Biochemist: The target is a DUF3791 domain-containing protein from Bacteroidales, possibly just one domain of it: MSKDIVDFVTYCIGNLARRLNLSAGEVYRMLKDSGILSEYIVPSYDVLHTFSKEYLMEDLIEYMREKGVLIFMKQPHDEAYHAILEAKYSRIISEISEMHDVSIEQAMEIFYTSELLPLLEDGVADLHCRSDKYLAEEIWREFCEKKYREDDEHAFT

The starting design is a 94-residue minibinder: GLSPEQEKELERAKVQQKGKKEFGQLKRKLIMKVAQAKNEELREEAKKEFEEAMEEFSEVLAKEKDPEKLAEALEEVMEHLEKKVEKKLAEDAQ

Predicted starting complex, target first:
Amino acid sequence: MSKDIVDFVTYCIGNLARRLNLSAGEVYRMLKDSGILSEYIVPSYDVLHTFSKEYLMEDLIEYMREKGVLIFMKQPHDEAYHAILEAKYSRIISEISEMHDVSIEQAMEIFYTSELLPLLEDGVADLHCRSDKYLAEEIWREFCEKKYREDDEHAFT
Amino acid sequence: GLSPEQEKELERAKVQQKGKKEFGQLKRKLIMKVAQAKNEELREEAKKEFEEAMEEFSEVLAKEKDPEKLAEALEEVMEHLEKKVEKKLAEDAQ
């Protein structure tokens, strides 16, 4: 790995850490464990280093979300959430667990990796005003659709 | 559940979310191909295409309110980008 590529990698990690409010070590591990570092950042240096900081950070953050490495940063104990929304999220997680007979831990994973969650947080279509059961069902349907796509070698019902 | 107006707003948000994901995936795929070609002129040309597509994508998101028209317009941006960059990649391989 050349000096220029090492400098670029440390630049990416530092800027991601500041933007995500994480330590550099945490970001390094996320990029390494997801394969983003070795399979994208390093091999694509010749193109990626020419982008503005803003575009590069947005691209890397989106890729990290896609790989699921940002899941741990959205656990229920995140103090940044409003108390009212946290209580609603707890009820939605409980509904997923009860309605579909999965553990609370599994329901939390399904909830916090849901593509519906950012829409709920942004108040799209007043989703935050919908019943906990309605939101739990929407999130479960999304989860089932994702699981079906991922089981390409095995049929499921 | 939702009023007709709220259903349309939710559908648009889902289209936007899906479009952003697909655009990112396409862009990263093309970036990797361009980087592997190890051709500076190709990289400069492709960078212009990426920048133009990113701006066009943003303009469509800002202007199109209808979910179906948004989906069509975003797909058009992505197809246009892919066609332009793949053409340059093919020309470089000659």
């Amino acid at each position: 790995m050349s000096k220029d590529i090492v400098d670029f990698v440390t630049y990416c990690i530092g800027n991601l850490a500041r933007r995500l409010n994480l330590s550099a070590g945490e970001v390094y591990r996320m990029l390494k464990d997801s394969g983003i570092l070795s399979e994208y950042i390093v091999p694509s240096y010749d193109v990626l280093h020419t982008f503005s900081k803003e575009y590069l950070m947005e691209d890397l953050i989106e890729y990290m979300r896609e790989k699921g490495v940002l899941i741990f940063m959205k656990q229920p104990h995140d103090e940044a959430y409003h108390a009212i929304l946290e209580a609603k999220y707890s009820r939605i997680i409980s509904e997923i667990s009860e309605m579909h007979d999965v553990s609370i831990e599994q329901a939390m994973e399904i909830f916090y990796t849901s593509e519906l969650l950012p829409l709920l947080e942004d108040g799209v279509a007043d989703l935050h005003c919908r019943s906990d059961k309605y939101l739990a069902e929407e999130i479960w349907r999304e989860f089932c659709e994702k699981k079906y796509r991922e089981d390409d070698e095995h049929a499921f019902t | 559940g939702l009023s007709p107006e709220q259903e349309k707003e939710l559908e648009r948000a889902k289209v936007q979310q899906k479009g952003k994901k697909e655009f990112g995936q396409l862009k990263r795929k093309l970036i990797m191909k361009v980087a592997q070609a190890k051709n500076e002129e190709l990289r400069e040309e492709a960078k212009k295409e990426f920048e133009e597509a990113m701006e066009e994508f943003s303009e469509v998101l800002a202007k199109e309110k209808d979910p179906e028209k948004l989906a069509e317009a975003l797909e058009e941006v992505m197809e246009h980008l892919e066609k332009k960059v793949e053409k340059k990649l093919a020309e470089d391989a000659q």

Where do they meet?

Structural biologist: Binder helices 1 and 2 lie across a largely helical surface. There the target offers a nonpolar patch of Val47, Leu48 and Phe51, with Tyr40, Tyr55, Tyr63 and acidic Asp46, Asp59 and Glu66 nearby. The binder's N-terminal end reaches a second region around target Leu119, Leu127 and Arg130. All structures and binding effects here are computed, not measured.

Biochemist: What does Ile31Leu do, in binder helix 1?

Structural biologist: The mutant ranks worse. Ile31 sits against target Val47, Leu48 and Phe51, whereas leucine yields no reliable pose. The two are equally large and greasy, so the patch may be sensitive to where the side chain branches.

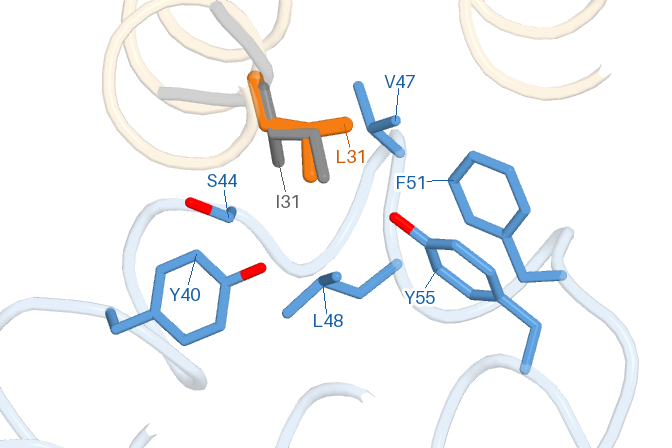
Ile31Leu beside target Val47, Leu48 and Phe51, with the old side chain gray, the new one orange and target residues blue. In every panel, a dashed line is a polar contact in that particular model; some don't hold up in repeat predictions, and the text doesn't count them.

Biochemist: And Ser58Ala, in helix 2?

Structural biologist: It ranks about the same. Neither side chain makes lasting contact with the target, which probably explains the indifference. The parent sequence stays.

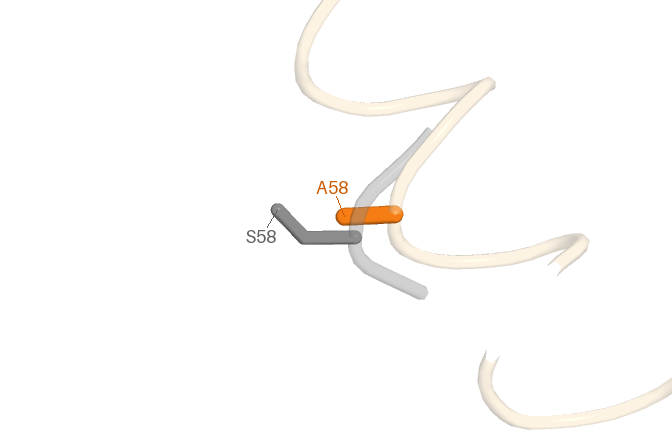
Ser58Ala, with no target residue near enough to be drawn.

Biochemist: What about Arg43Pro, early in helix 2?

Structural biologist: The ranking is essentially unchanged, so it is not kept. Arg43 leans on target Asp46 and Val47, and proline gives that up. Other contacts rearrange, with binder Lys27 pairing with target Asp59, which might compensate. Proline is also often tolerated near the start of a helix.

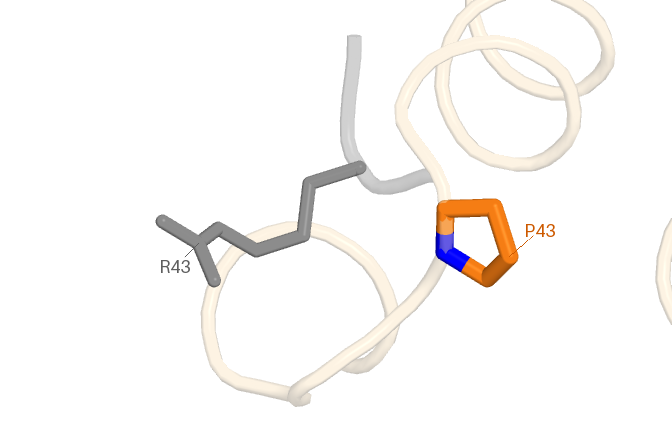
Arg43Pro, with the old binder laid onto the new pose and no target residue close enough to show.

Biochemist: How does Gly1Ala/Gln25Asn fare, at the N-terminus and in helix 1?

Structural biologist: About level with the parent sequence, which stays. Gly1's backbone hydrogen bond to target Arg130 goes, and the shorter Asn25 hardly reaches target Glu66, to which glutamine bonds. Binder Arg28 also loses its salt bridge to Glu66. However, binder Gln6 picks up Arg130 and Lys21 pairs with Glu66, so these polar contacts seem replaceable.

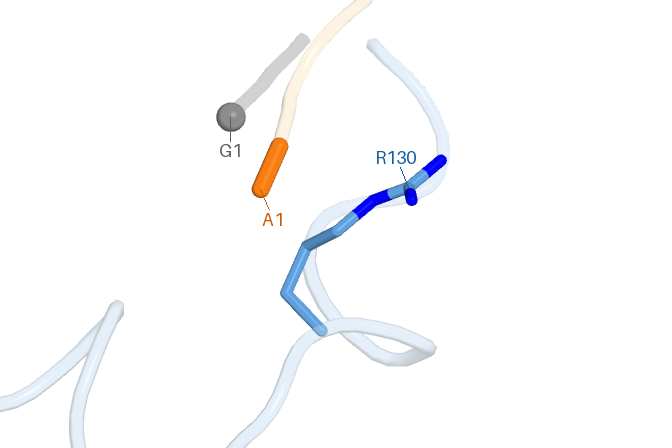
Gly1Ala next to target Arg130.

Biochemist: What happens with Leu10Tyr/Arg28Phe, both in helix 1?

Structural biologist: That mutant ranks far worse, with no dependable pose. In the parent sequence, Leu10 touches target Leu127, while Arg28 lies against Tyr40 and Tyr63 and forms salt bridges with Asp59 and Glu66. Phenylalanine cannot pair with acids and tyrosine may crowd the Leu10 site, but their effects cannot be separated.

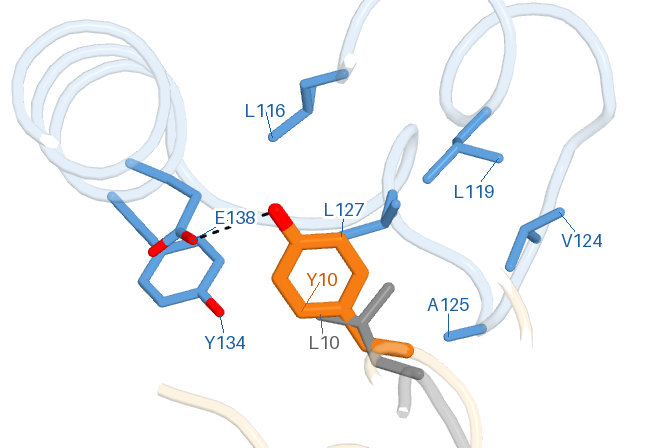
Leu10Tyr among target Leu116, Leu119, Leu127 and Tyr134.

Biochemist: And Arg28Ile alone?

Structural biologist: It ranks far worse, and the binder cannot be placed with confidence. Arginine offers a long chain for the target's tyrosines and a positive tip for its acids. Isoleucine has neither the reach nor the charge, and this substitution is enough to cause a large drop.

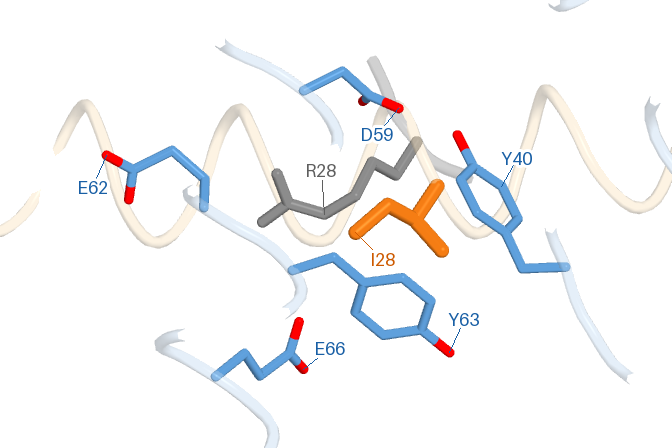
Arg28Ile facing target Tyr40, Asp59, Tyr63 and Glu66.

Biochemist: What does Met54Lys do in helix 2?

Structural biologist: It ranks better and becomes the parent sequence. Met54 contacts target Phe51 and Tyr55. Lysine gives up Phe51, keeps Tyr55 and adds a salt bridge to target Glu58. Binder Lys27 and Lys38 also pair with Asp59 and Asp46, though Gln25 lets go of Glu66. A long, positive side chain plausibly suits this border between aromatic and acidic residues.

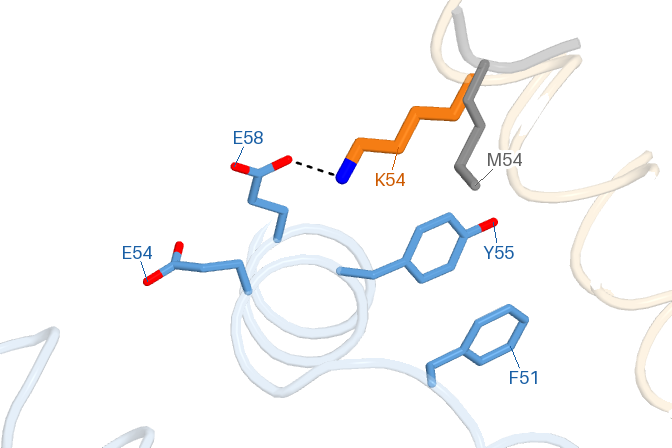
Met54Lys near target Phe51, Tyr55 and Glu58.

Biochemist: How about Arg28Gln/Glu51Tyr, one mutation in each of those helices?

Structural biologist: The pair ranks worse and is dropped. Gln28 still lies against target Tyr40 and Tyr63 but loses both salt bridges. Binder Tyr51 keeps the glutamate's contacts with target Phe51 and Tyr55 and adds a hydrogen bond to the Ser52 backbone. The missing charge at 28 is the likelier cause, though it is not isolated here.

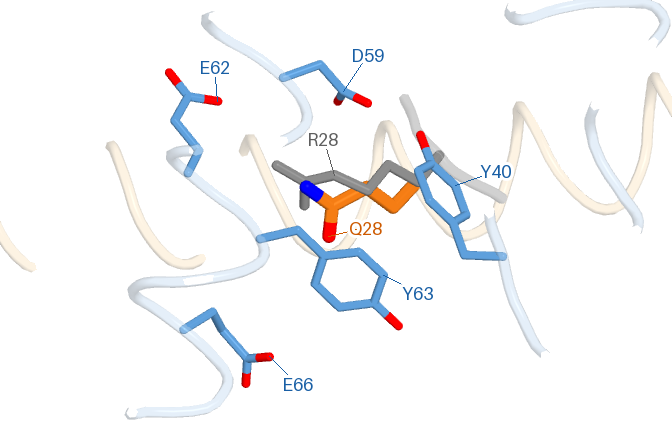
Arg28Gln with target Tyr40, Asp59, Tyr63 and Glu66.

Biochemist: And Gln17Leu/Met32Ile, in helix 1?

Structural biologist: No real change in rank, so neither is kept. Binder position 17 trades target Leu119 for Glu115, and isoleucine rests on target Tyr40 as methionine does. The mutant seems to exchange contacts for comparable ones.

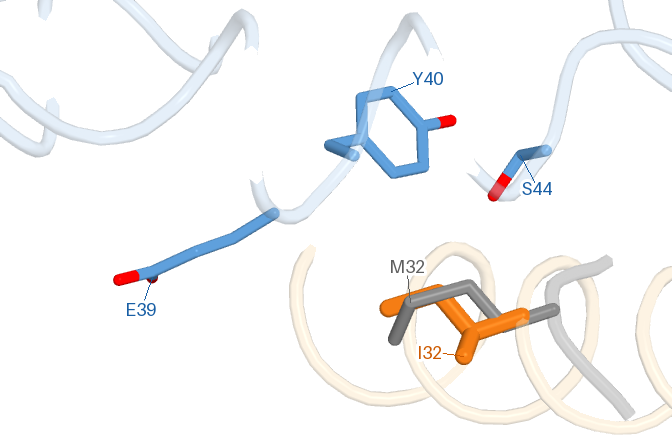
Met32Ile beside target Glu39, Tyr40 and Ser44.

Biochemist: Where does Arg28Val/Glu51Gly land?

Structural biologist: It ranks far worse, and no trustworthy pose emerges. Valine cannot replace Arg28's salt bridges, while glycine removes the side chain touching target Phe51 and Tyr55 and may loosen helix 2. Both could contribute, although every replacement of Arg28 so far accompanies a drop.

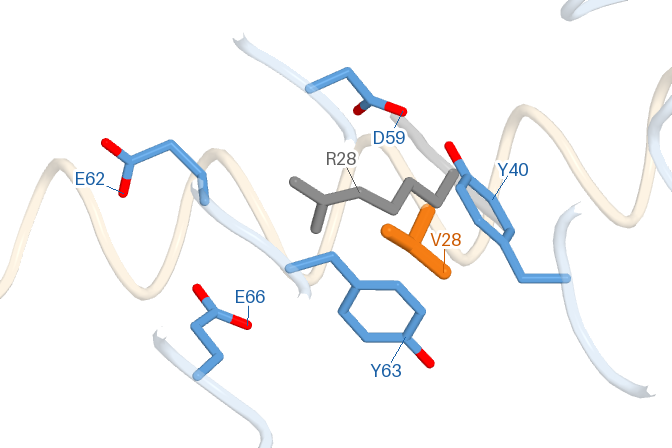
Arg28Val opposite target Tyr40, Asp59, Tyr63 and Glu66.

Biochemist: What comes of Lys27Met/Met32Ile, in helix 1?

Structural biologist: This mutant ranks better, and both mutations enter the parent sequence. Position 27 exchanges a salt bridge with target Asp59 for nonpolar contact with Phe51, while Ile32 stays on Tyr40. Binder Arg28 now packs against Asp59, and Gln25 regains its bond to Glu66. Covering the aromatic ring with methionine is a plausible source of the gain, but Ile32 may share the credit.

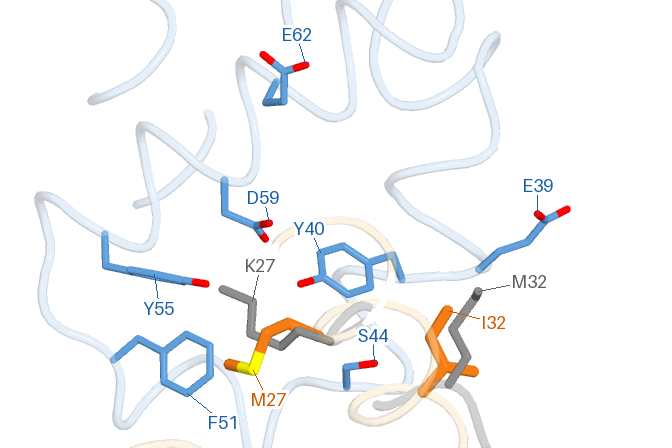
Lys27Met and Met32Ile with target Tyr40, Phe51, Tyr55 and Asp59.

Biochemist: And Lys47Trp, in helix 2?

Structural biologist: It ranks far worse. Binder Lys47 runs along target Asp46, Val47 and Thr50, engaging Asp46 through both a salt bridge and a hydrogen bond to its backbone. Tryptophan bonds to Thr50 and touches Phe51 but abandons Asp46 and Val47. The big ring apparently cannot make up for a flexible, charged chain.

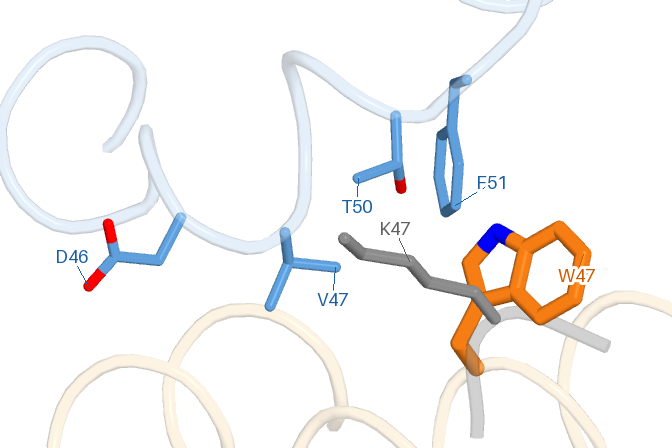
Lys47Trp near target Asp46, Val47, Thr50 and Phe51.

Biochemist: What about Ile31Val, in helix 1?

Structural biologist: Valine ranks better and is carried forward. It keeps target Val47, Leu48 and Phe51, shedding only a contact with Tyr40, so the contacts alone don't explain the gain. Given the leucine result, my inference is that this spot favors a compact side chain branched close to the backbone.

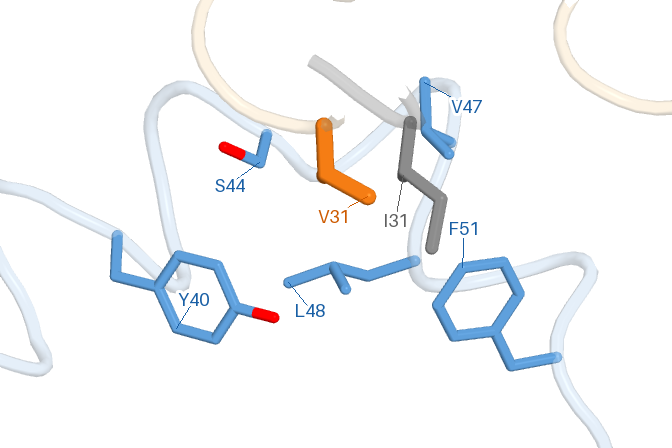
Ile31Val against target Tyr40, Val47, Leu48 and Phe51.

Biochemist: How does Leu2Ile/Gln17Lys do, in the N-terminal loop and helix 1?

Structural biologist: It ranks better, giving a new parent sequence. Position 2 moves from target Arg130 to Tyr134, and binder Glu9 forms a salt bridge with Arg130 in place of its bond to the Ala125 backbone. Lys17 lies on target Leu119, where Gln17 bonds to the Glu115 backbone. This end of the binder may be better seated, but neither mutation can claim that alone.

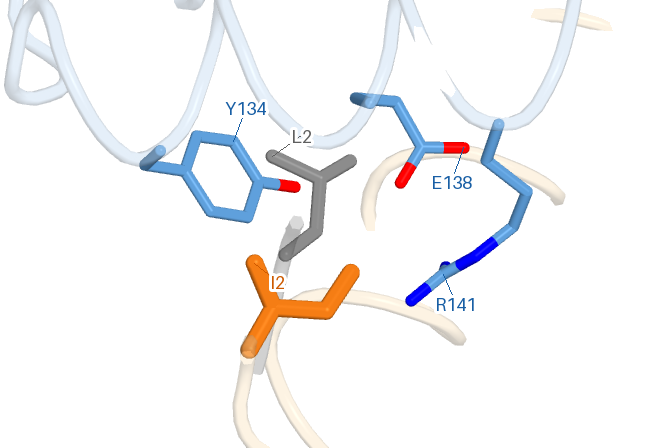
Leu2Ile near target Tyr134, Glu138 and Arg141, with the old binder laid onto the new pose.

Biochemist: And Ile2Leu/Met27Lys, restoring two starting residues?

Structural biologist: The mutant ranks far worse and is set aside. Leu2 touches both target Arg130 and Tyr134, but binder Glu9 loses its salt bridge. Met27 covers target Phe51 and Tyr55; lysine keeps Tyr55 and pairs with Asp59, yet leaves Phe51. That fits a preference for methionine at 27, although two residues change and the pose shifts too.

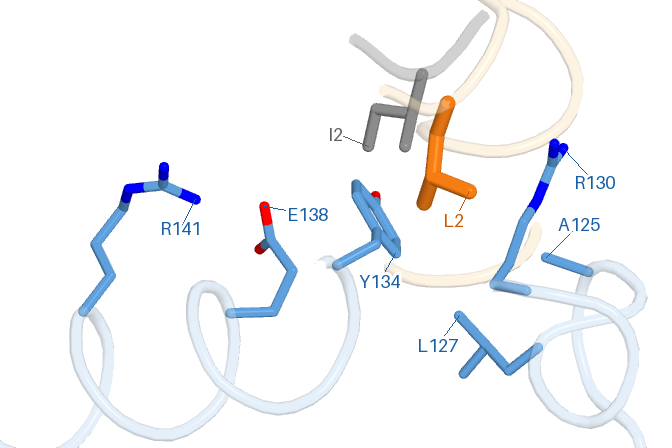
Ile2Leu among target Leu127, Arg130 and Tyr134.

Biochemist: What does Met27Thr/Lys54Glu give, across the two helices?

Structural biologist: It ranks far worse, so the parent sequence stands. The short Thr27 loses target Phe51 and only grazes Tyr55. Glu54 still touches Tyr55 but brings negative charge toward an acidic surface, and binder Lys47 loses some of its hold on Asp46. Lost packing and charge repulsion could both be responsible.

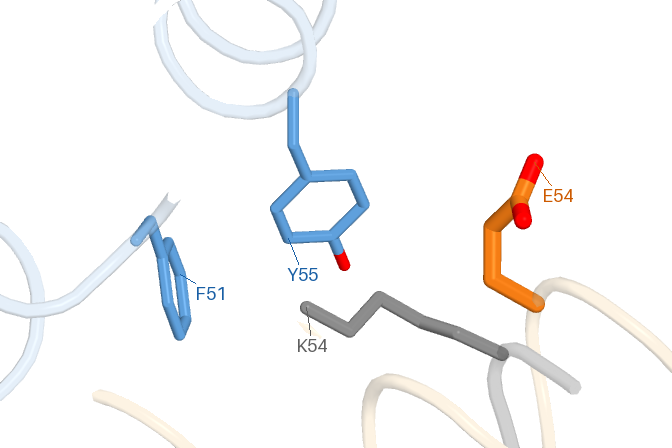
Lys54Glu beside target Phe51 and Tyr55.

Biochemist: Which design comes out best overall?

Structural biologist: The one carrying Leu2Ile/Gln17Lys/Lys27Met/Ile31Val/Met32Ile/Met54Lys. It ranks far better than the start, with a confidently predicted interface, though whether it really binds is unknown.

Its sequence is: GISPEQEKELERAKVQKKGKKEFGQLMRKLVIKVAQAKNEELREEAKKEFEEAKEEFSEVLAKEKDPEKLAEALEEVMEHLEKKVEKKLAEDAQ

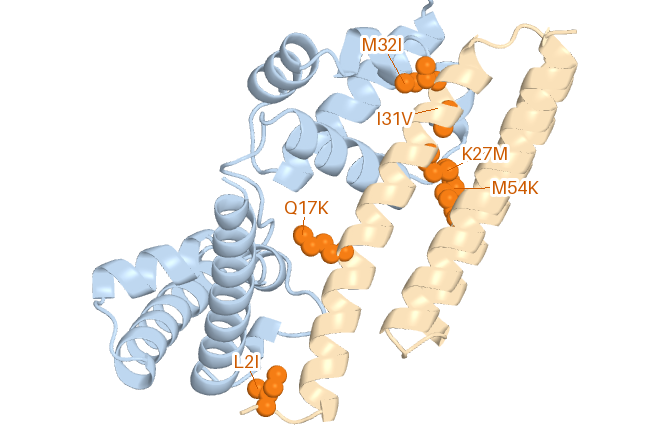
The final complex, with the target pale blue, the binder pale orange and side chains that differ from the start as orange spheres.

Biochemist: So what does this target want from a binder?

Structural biologist: The predictions favor a nonpolar center flanked by long, positive side chains. In the center, compact Val31 meets target Val47, Leu48 and Phe51, supported by binder Val34 and Phe50. Met27 reaches over Phe51 and Tyr55, and Ile32 rests on Tyr40, where methionine also seems acceptable.

Among the charges, Arg28 serves the target's tyrosines along with Asp59 and Glu66, and Lys47 pairs with Asp46. Lysine is favored at 54, though its salt bridge to Glu58 is absent from the final model. At the second region, the best design sets Ile2 on target Tyr134, Glu9 on Arg130, Leu10 on Leu116 and Leu127, and Lys17 on Leu119, with their individual contributions unresolved. Binder positions 1, 25, 43 and 58 appear more forgiving.

The predictions argue against replacing Arg28 with an uncharged residue, and against tryptophan at 47 or leucine at 31. Less certainly, because they appear in paired mutations, they also disfavor lysine or threonine at 27 and glutamate at 54.